Mutating a nanobody against a Peptococcus RNA-binding protein

The target is an RNA-binding protein from Peptococcus: MTVLTKKQIKGLRKMAQTTKGTVQVGKSGVTDGTLINLNEALLAHELVKVTVLKNSTDAIGDIAEALADASEAVLVQVIGRQIVLYKQNPDKPFIELADL

The starting binder is a nanobody, numbered sequentially along its chain: QVQLQESGGGLVQAGGSLRLSCAASGHTENVLITGWFRQAPGKEREFVGAIQSFDGKTSYADSVKDRFTISRDNAKNTVYLEMNNLKPEDTAVYYCAAGPGGLRRRYLPEAYDYWGQGTQVTVSS

Structure prediction before any mutation:
């Protein structure tokens, strides 16, 4: 499990302010397709914003926990209907944690 | 809502093998992890192993690692627990469980929303 310092999490939250949502969770909730899409996004961007659509009936916190658990990502933030996740690309890391 | 049914339990001699099945039915699209737990008389329920649906990744308790294998048949919504080189201490009621998370929380029974009724495995010496 990747462990981030409080400073690193704070830096990732700041970066997330300009991060576009590229993964959505809707009426069907978290599915295999959701996790496949999320893992592709995490590999490409390391910091990913997931939008929980208004038609979703699941609790946002439960969705966030399931996504972080299954993707092995760090849950950086939950604000409203947006969930921010971080996972370092093991081969080609992009975000330099030392600069946060 | 999801129903889980274990099958394949029974009596087997030490050193033997047995394969358990966990068939899932109902609204299974949000079942993202399937785990196996076991409970021996007078003991607490313990984690045996689990498999993630989307990538097939597995994890096992140290006590069963290299002897037990979990696999999934996506077409049948069925997860298998293949148990080899069985020992008397493997005697227990085996439960399958299903939930929305992944392997990080695999040890926690509360991570699983649905549970089967259990199947008895008895390993004689």
């Amino acid at each position: 499990m990747t462990v981030l310092t409080k400073k690193q999490i704070k830096g990732l939250r700041k970066m997330a302010q300009t991060t576009k949502g590229t993964v959505q969770v809707g009426k069907s909730g978290v599915t295999d397709g959701t996790l496949i899409n999320l893992n592709e996004a995490l590999l490409a961007h390391e910091l990913v914003k997931v939008t929980v659509l208004k038609n979703s009936t699941d609790a946002i916190g439960d969705i966030a926990e399931a996504l972080a658990d299954a993707s092995e990502a760090v849950l950086v933030q939950v604000i409203g209907r947006q969930i921010v996740l971080y996972k370092q690309n093991p081969d080609k890391p992009f975000i330099e944690l030392a600069d946060l | 809502q999801v129903q889980l049914q274990e099958s394949g339990g029974g009596l087997v001699q030490a050193g033997g093998s047995l394969r358990l099945s966990c068939a899932a039915s109902g609204h299974t699209e949000n079942v993202l992890i399937t785990g196996w737990f076991r409970q021996a008389p007078g003991k607490e329920r313990e984690f045996v192993g689990a498999i993630q649906s989307f990538d097939g990744k597995t994890s096992y308790a140290d006590s069963v690692k290299d002897r037990f294998t979990i696999s999934r048949d996506n077409a049948k919504n069925t997860v298998y627990l293949e148990m080899n080189n069985l020992k008397p201490e493997d005697t227990a009621v085996y439960y399958c469980a299903a939930g929305p998370g992944g392997l990080r929380r695999r040890y926690l029974p509360e991570a699983y929303d649905y549970w089967g009724q259990g199947t008895q495995v008895t390993v004689s010496s």

All structures and binding outcomes here are computed predictions, not measurements.

Q: Is N30G, in the binder's CDR1 loop, expected to increase affinity for the target?

A: No, a decrease is expected. Binder N30 hydrogen-bonds to the backbone of target loop residues S28 and V30. Glycine has no side-chain amide to make those bonds and only grazes target V30, which probably explains the loss. We keep the starting design.

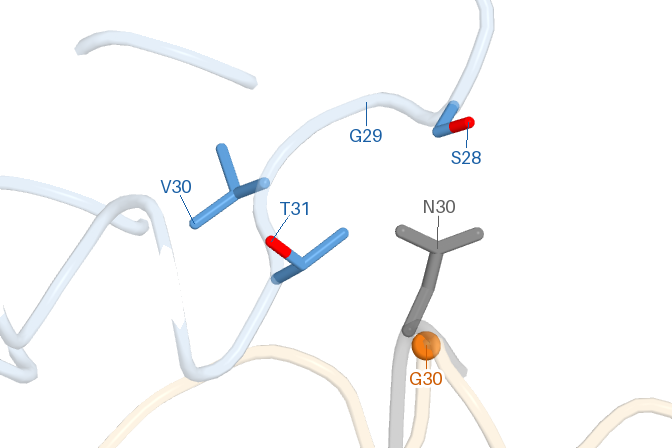
N30G beside target S28, G29, V30 and T31, with the old side chain in gray, the new residue in orange and the target's residues in blue. Each close-up shows one of several predicted models, with close polar atoms joined by dashes; some don't hold up in repeat predictions, and the text doesn't count them.

Q: Should we worry about what L32I, also in CDR1, does to binding?

A: No, it should enhance binding. The binder's leucine rests against target V30, T31 and L35. Isoleucine keeps T31 and L35 but gives up V30, and binder F54 loses touch with target N39. An equally hydrophobic side chain that branches nearer the backbone may fit better, but the contacts do not explain the gain. L32I is carried forward in the best design so far.

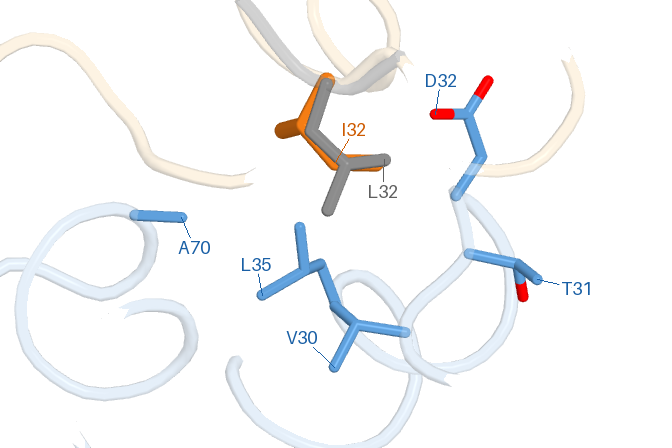
L32I with target V30, T31, D32, L35 and A70.

Q: Suppose we introduce F54E into CDR2. What happens to binding?

A: It probably weakens a great deal. The ring of binder F54 lies against target D32, L35 and A70, whereas the glutamate variant cannot be placed on the target with confidence. A likely reason is that the mutation puts a negative charge beside an aspartate and a nonpolar patch. F54 stays.

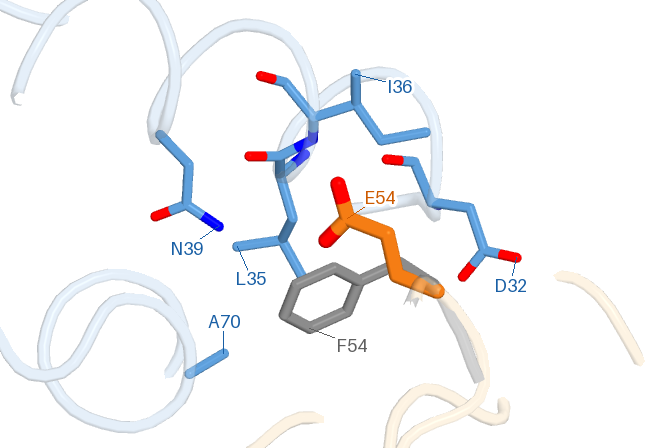
F54E laid onto the earlier design's pose, with target D32, L35, I36, N39 and A70.

Q: Would the R104K variant, mutated in CDR3, bind less well than the best design so far?

A: Yes, less well, by prediction. Binder R104 hydrogen-bonds to the backbone of target A68, E72 and A73, where a helix runs into a loop. Lysine keeps the contacts with target D69 but loses those bonds and the packing against E72. Positive charge alone seems insufficient: arginine's broad guanidinium group can reach several backbone oxygens at once. We keep R104.

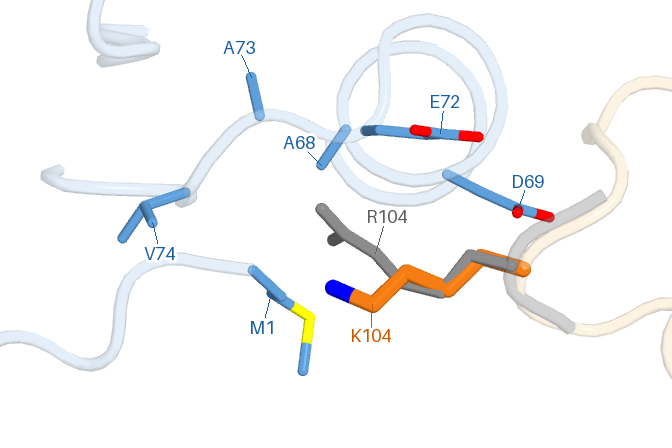
R104K with target M1, A68, D69, E72 and A73.

Q: What outcome should we expect for S53W, in CDR2, relative to the best design so far?

A: Binding is likely impaired. The small hydroxyl of binder S53 hydrogen-bonds to target D32, which tryptophan only brushes. Binder F54 regains target N39, but binder R105 loses its packing and backbone hydrogen bond with target D69. The bulky ring may both cost a polar contact and shift the binder. Serine stays.

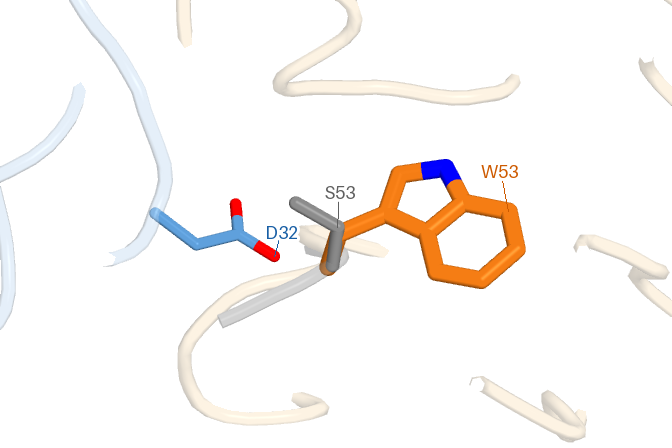
S53W next to target D32.

Q: Here is a basic question: what does I32F, in CDR1, do to affinity?

A: It sharply reduces the predicted affinity. Binder I32 nestles against target T31 and L35, and with phenylalanine no reliable bound arrangement emerges. Since leucine and isoleucine are both accommodated, the site may be too tight for a rigid aromatic ring. We keep I32.

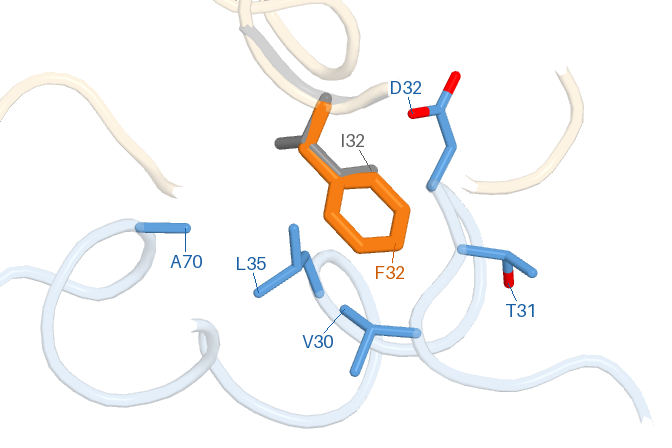
I32F laid onto the earlier design's pose, with target V30, T31, D32, L35 and A70.

Q: Do we expect R105K, in CDR3, to increase affinity?

A: No, essentially no change is expected. Binder R105 forms a salt bridge with target E65, lies along E65 and D69, and hydrogen-bonds to D69 through its own backbone. Lysine retains just the salt bridge, which suggests that charge is what chiefly matters here, in contrast to binder position 104. With nothing gained, R105 stays.

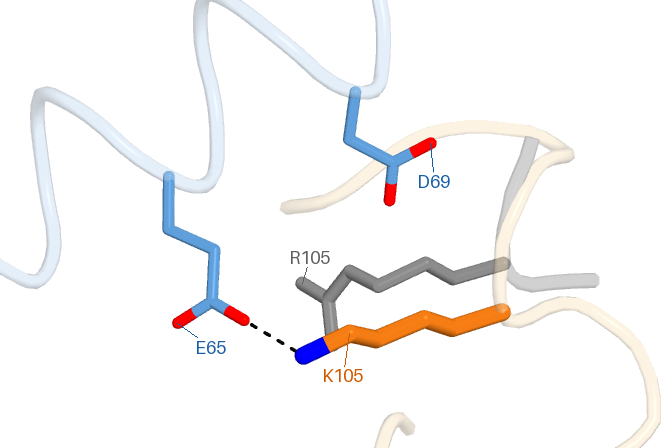
R105K with target E65 and D69.

Q: Should we worry about what G101P, in CDR3, does to binding?

A: Yes, binding is predicted to worsen greatly. Binder G101 skims target A66, D69 and A70, while proline presses against target V30 and A66. New contacts also form from binder I32, Q52 and F54 to target D32, A70 and I36, respectively. However, binder G102 loses its backbone hydrogen bond to target D69, and binder R104 its bonds to target A68 and A73. Proline's constrained backbone may pull CDR3 out of position at a cost the new contacts cannot repay. We drop the mutation.

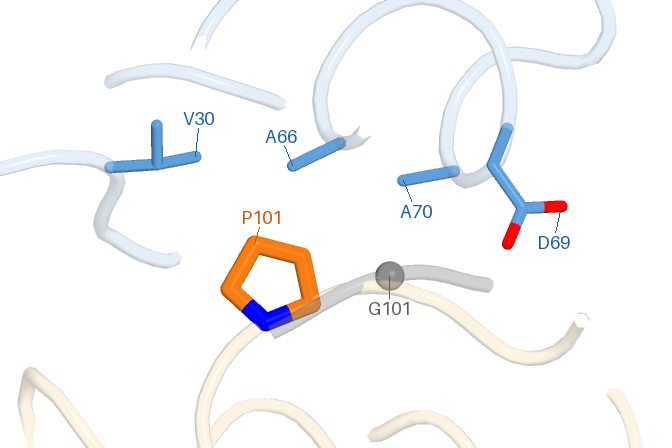
G101P with target V30, A66, D69 and A70.

Q: Suppose the next step puts L103P into CDR3. What becomes of binding?

A: It is likely to become much weaker. Binder L103 has only a glancing contact with target D69. Proline sits more closely against target D69 and E72, and binder F54 picks up target I36 and N39. Yet binder R105 loses its salt bridge to target E65 and its hold on D69, so proline plausibly distorts the neighboring stretch of loop. Leucine stays.

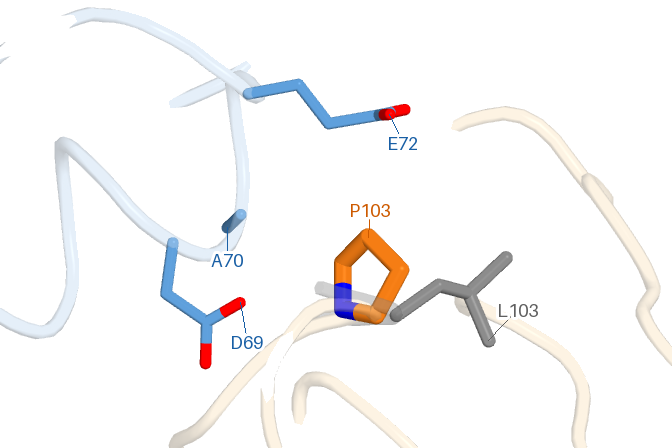
L103P with target D69, A70 and E72.

Q: Would the L103S variant bind less well than the best design so far?

A: Yes, it is predicted to bind less well. Like leucine, serine hardly meets the target, just brushing D69 and E72, and binder F54 gains contact with target I36. These contacts do not account for the decline. Leucine may help shape CDR3, and we keep it.

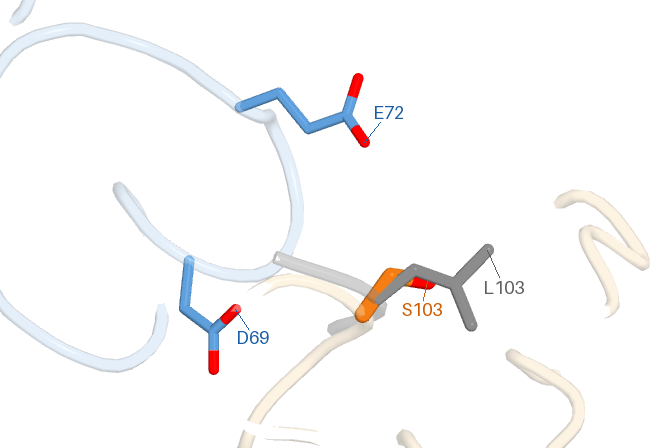
L103S with target D69 and E72.

Q: How should Q52Y, in CDR2, compare with the best design so far?

A: Binding is likely to be severely impaired. Binder Q52 only just reaches target A70, yet the tyrosine variant has no dependable placement on the target. So light a contact explains little, although the ring may be hard to accommodate. Q52 stays.

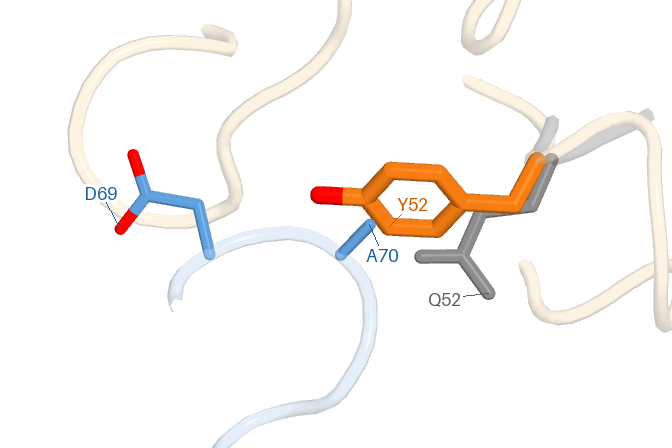
Q52Y with target D69 and A70.

Q: Put simply, what does G102S, in CDR3, do to affinity?

A: It greatly lowers the computed affinity. The backbone of binder G102 hydrogen-bonds to target D69, and with serine the binder's position becomes uncertain. Even a small side chain may prevent that close approach, or the loop may need a backbone shape that favors glycine. We keep G102.

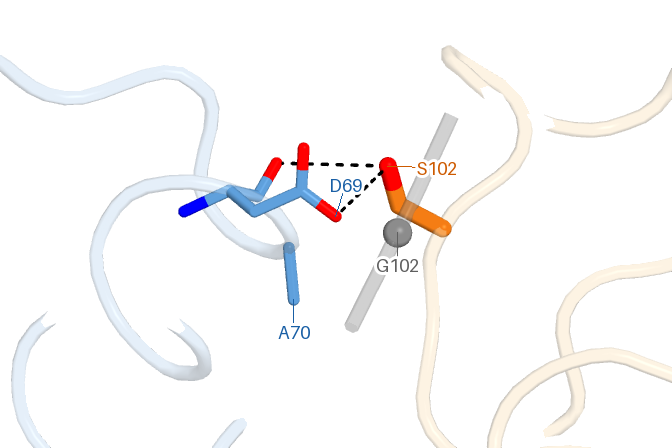
G102S with target D69 and A70.

Q: Is G102Y expected to raise the binder's affinity?

A: No, a large decrease is expected. Where glycine brings the binder's backbone up to target D69, tyrosine yields no trustworthy complex. Its ring offers plenty of surface for packing, but there is probably no room for it against the target helix. Glycine stays.

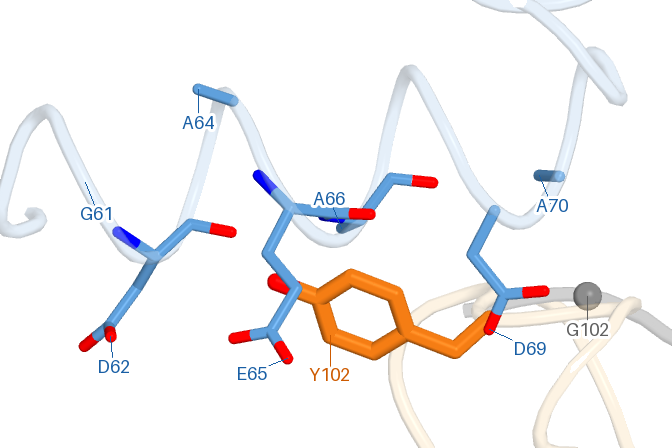
G102Y laid onto the earlier design's pose, with target D62, E65, A66, D69 and A70.

Q: Is there reason to worry about binding if we make Q52L in CDR2?

A: Yes, predicted binding is far worse. Leucine is near glutamine in size, but the design goes from a faint contact with target A70 to having no convincing bound position. Bulk alone therefore seems unlikely to explain both this step and Q52Y. The glutamine amide may support the binder's own loops, though the target contacts cannot tell us. We keep Q52.

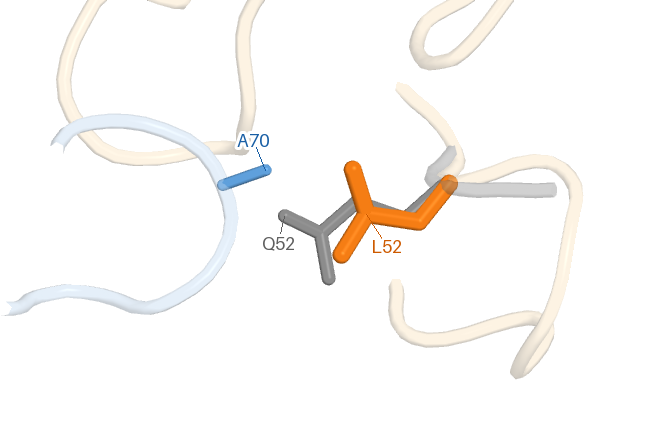
Q52L laid onto the earlier design's pose, with target A70.

Q: Suppose we introduce G102L into CDR3. How does binding respond?

A: It probably falls off steeply. The glycine design has its backbone bond to target D69, while the leucine variant cannot be reliably positioned. Small polar, aromatic and aliphatic replacements fare alike, suggesting that having a side chain at all is the trouble. G102 stays.

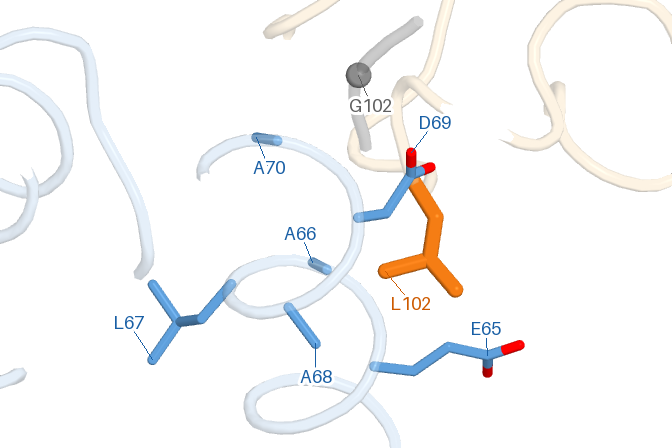
G102L laid onto the earlier design's pose, with target E65 through A70.

Q: Would the G101W variant, mutated in CDR3, bind less well than the best design so far?

A: No, it is predicted to bind better. Glycine merely skims target A66, D69 and A70, whereas tryptophan lies against E65 and A66 on that helix. Binder F54 gains target I36, and binder L103 gains a backbone hydrogen bond to target D69, while binder R105 loses its own backbone bond and packing there. The broad indole probably covers helix surface that glycine leaves bare, without proline's constraint on the backbone. G101W joins L32I in the best design so far.

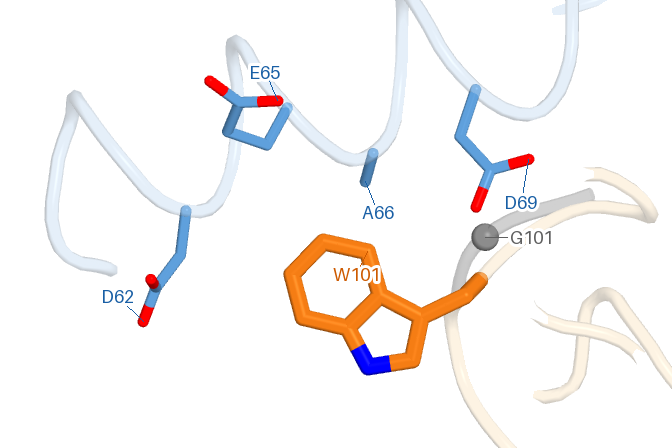
G101W with target D62, E65, A66 and D69.

Q: What is the expected outcome of F54I, in CDR2, relative to this design?

A: Binding is likely to be far poorer. Binder F54 spans target D32, L35, I36 and A70, and its backbone hydrogen-bonds to D32. With isoleucine, the arrangement of the complex is left in doubt. Taken with F54E, this suggests that the site needs the reach and flat face of the ring as well as its hydrophobicity. We keep F54.

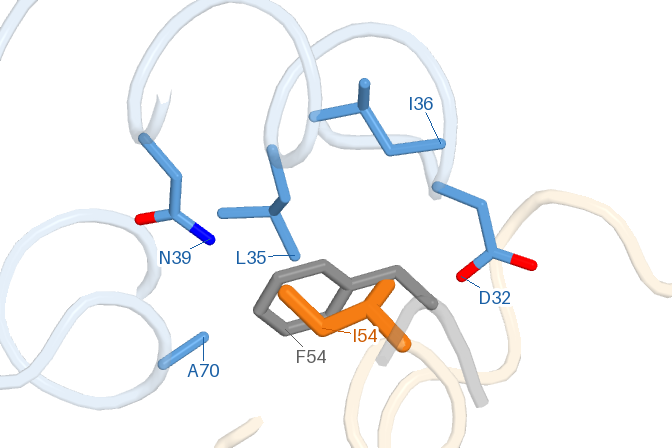
F54I laid onto the earlier design's pose, with target D32, L35, I36, N39 and A70.

The best design overall carries L32I and G101W, has a confidently modelled interface, and is predicted to bind far better than the start: QVQLQESGGGLVQAGGSLRLSCAASGHTENVIITGWFRQAPGKEREFVGAIQSFDGKTSYADSVKDRFTISRDNAKNTVYLEMNNLKPEDTAVYYCAAGPWGLRRRYLPEAYDYWGQGTQVTVSS

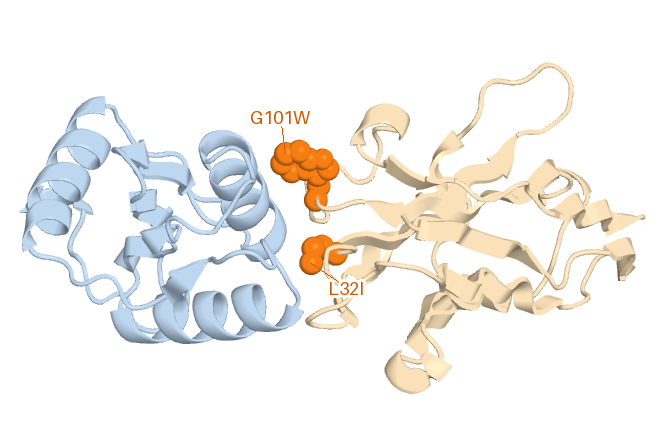
The whole final complex, with the target in pale blue, the binder in pale orange and the side chains changed by L32I and G101W as orange spheres.

Along the target's loop and helix from S28 to I36, the predictions favor small polar groups alongside closely fitted hydrophobic ones. Binder N30 offers an amide to the target backbone, and binder S53 a hydroxyl to target D32. Binder position 32 does best with isoleucine against target T31 and L35, and position 54 with a phenylalanine ring that reaches across to target A70.

Along the target's acidic stretch from E65 to A73, they favor tryptophan at binder position 101, glycine at 102, arginine at 104 and a positive charge, arginine or lysine, at 105. Target D69 is central in the final model, taking hydrogen bonds from the backbone of binder G102, L103 and R104. Binder R105 forms salt bridges with target E65 and D69, and binder K57, untested by mutation, pairs with target E72.

The predictions argue against proline at binder positions 101 and 103, a side chain at 102, large rings at 32 and 53, and losing the ring at 54. They also favor keeping binder Q52 and L103, whose side chains seem to matter even though they scarcely meet the target.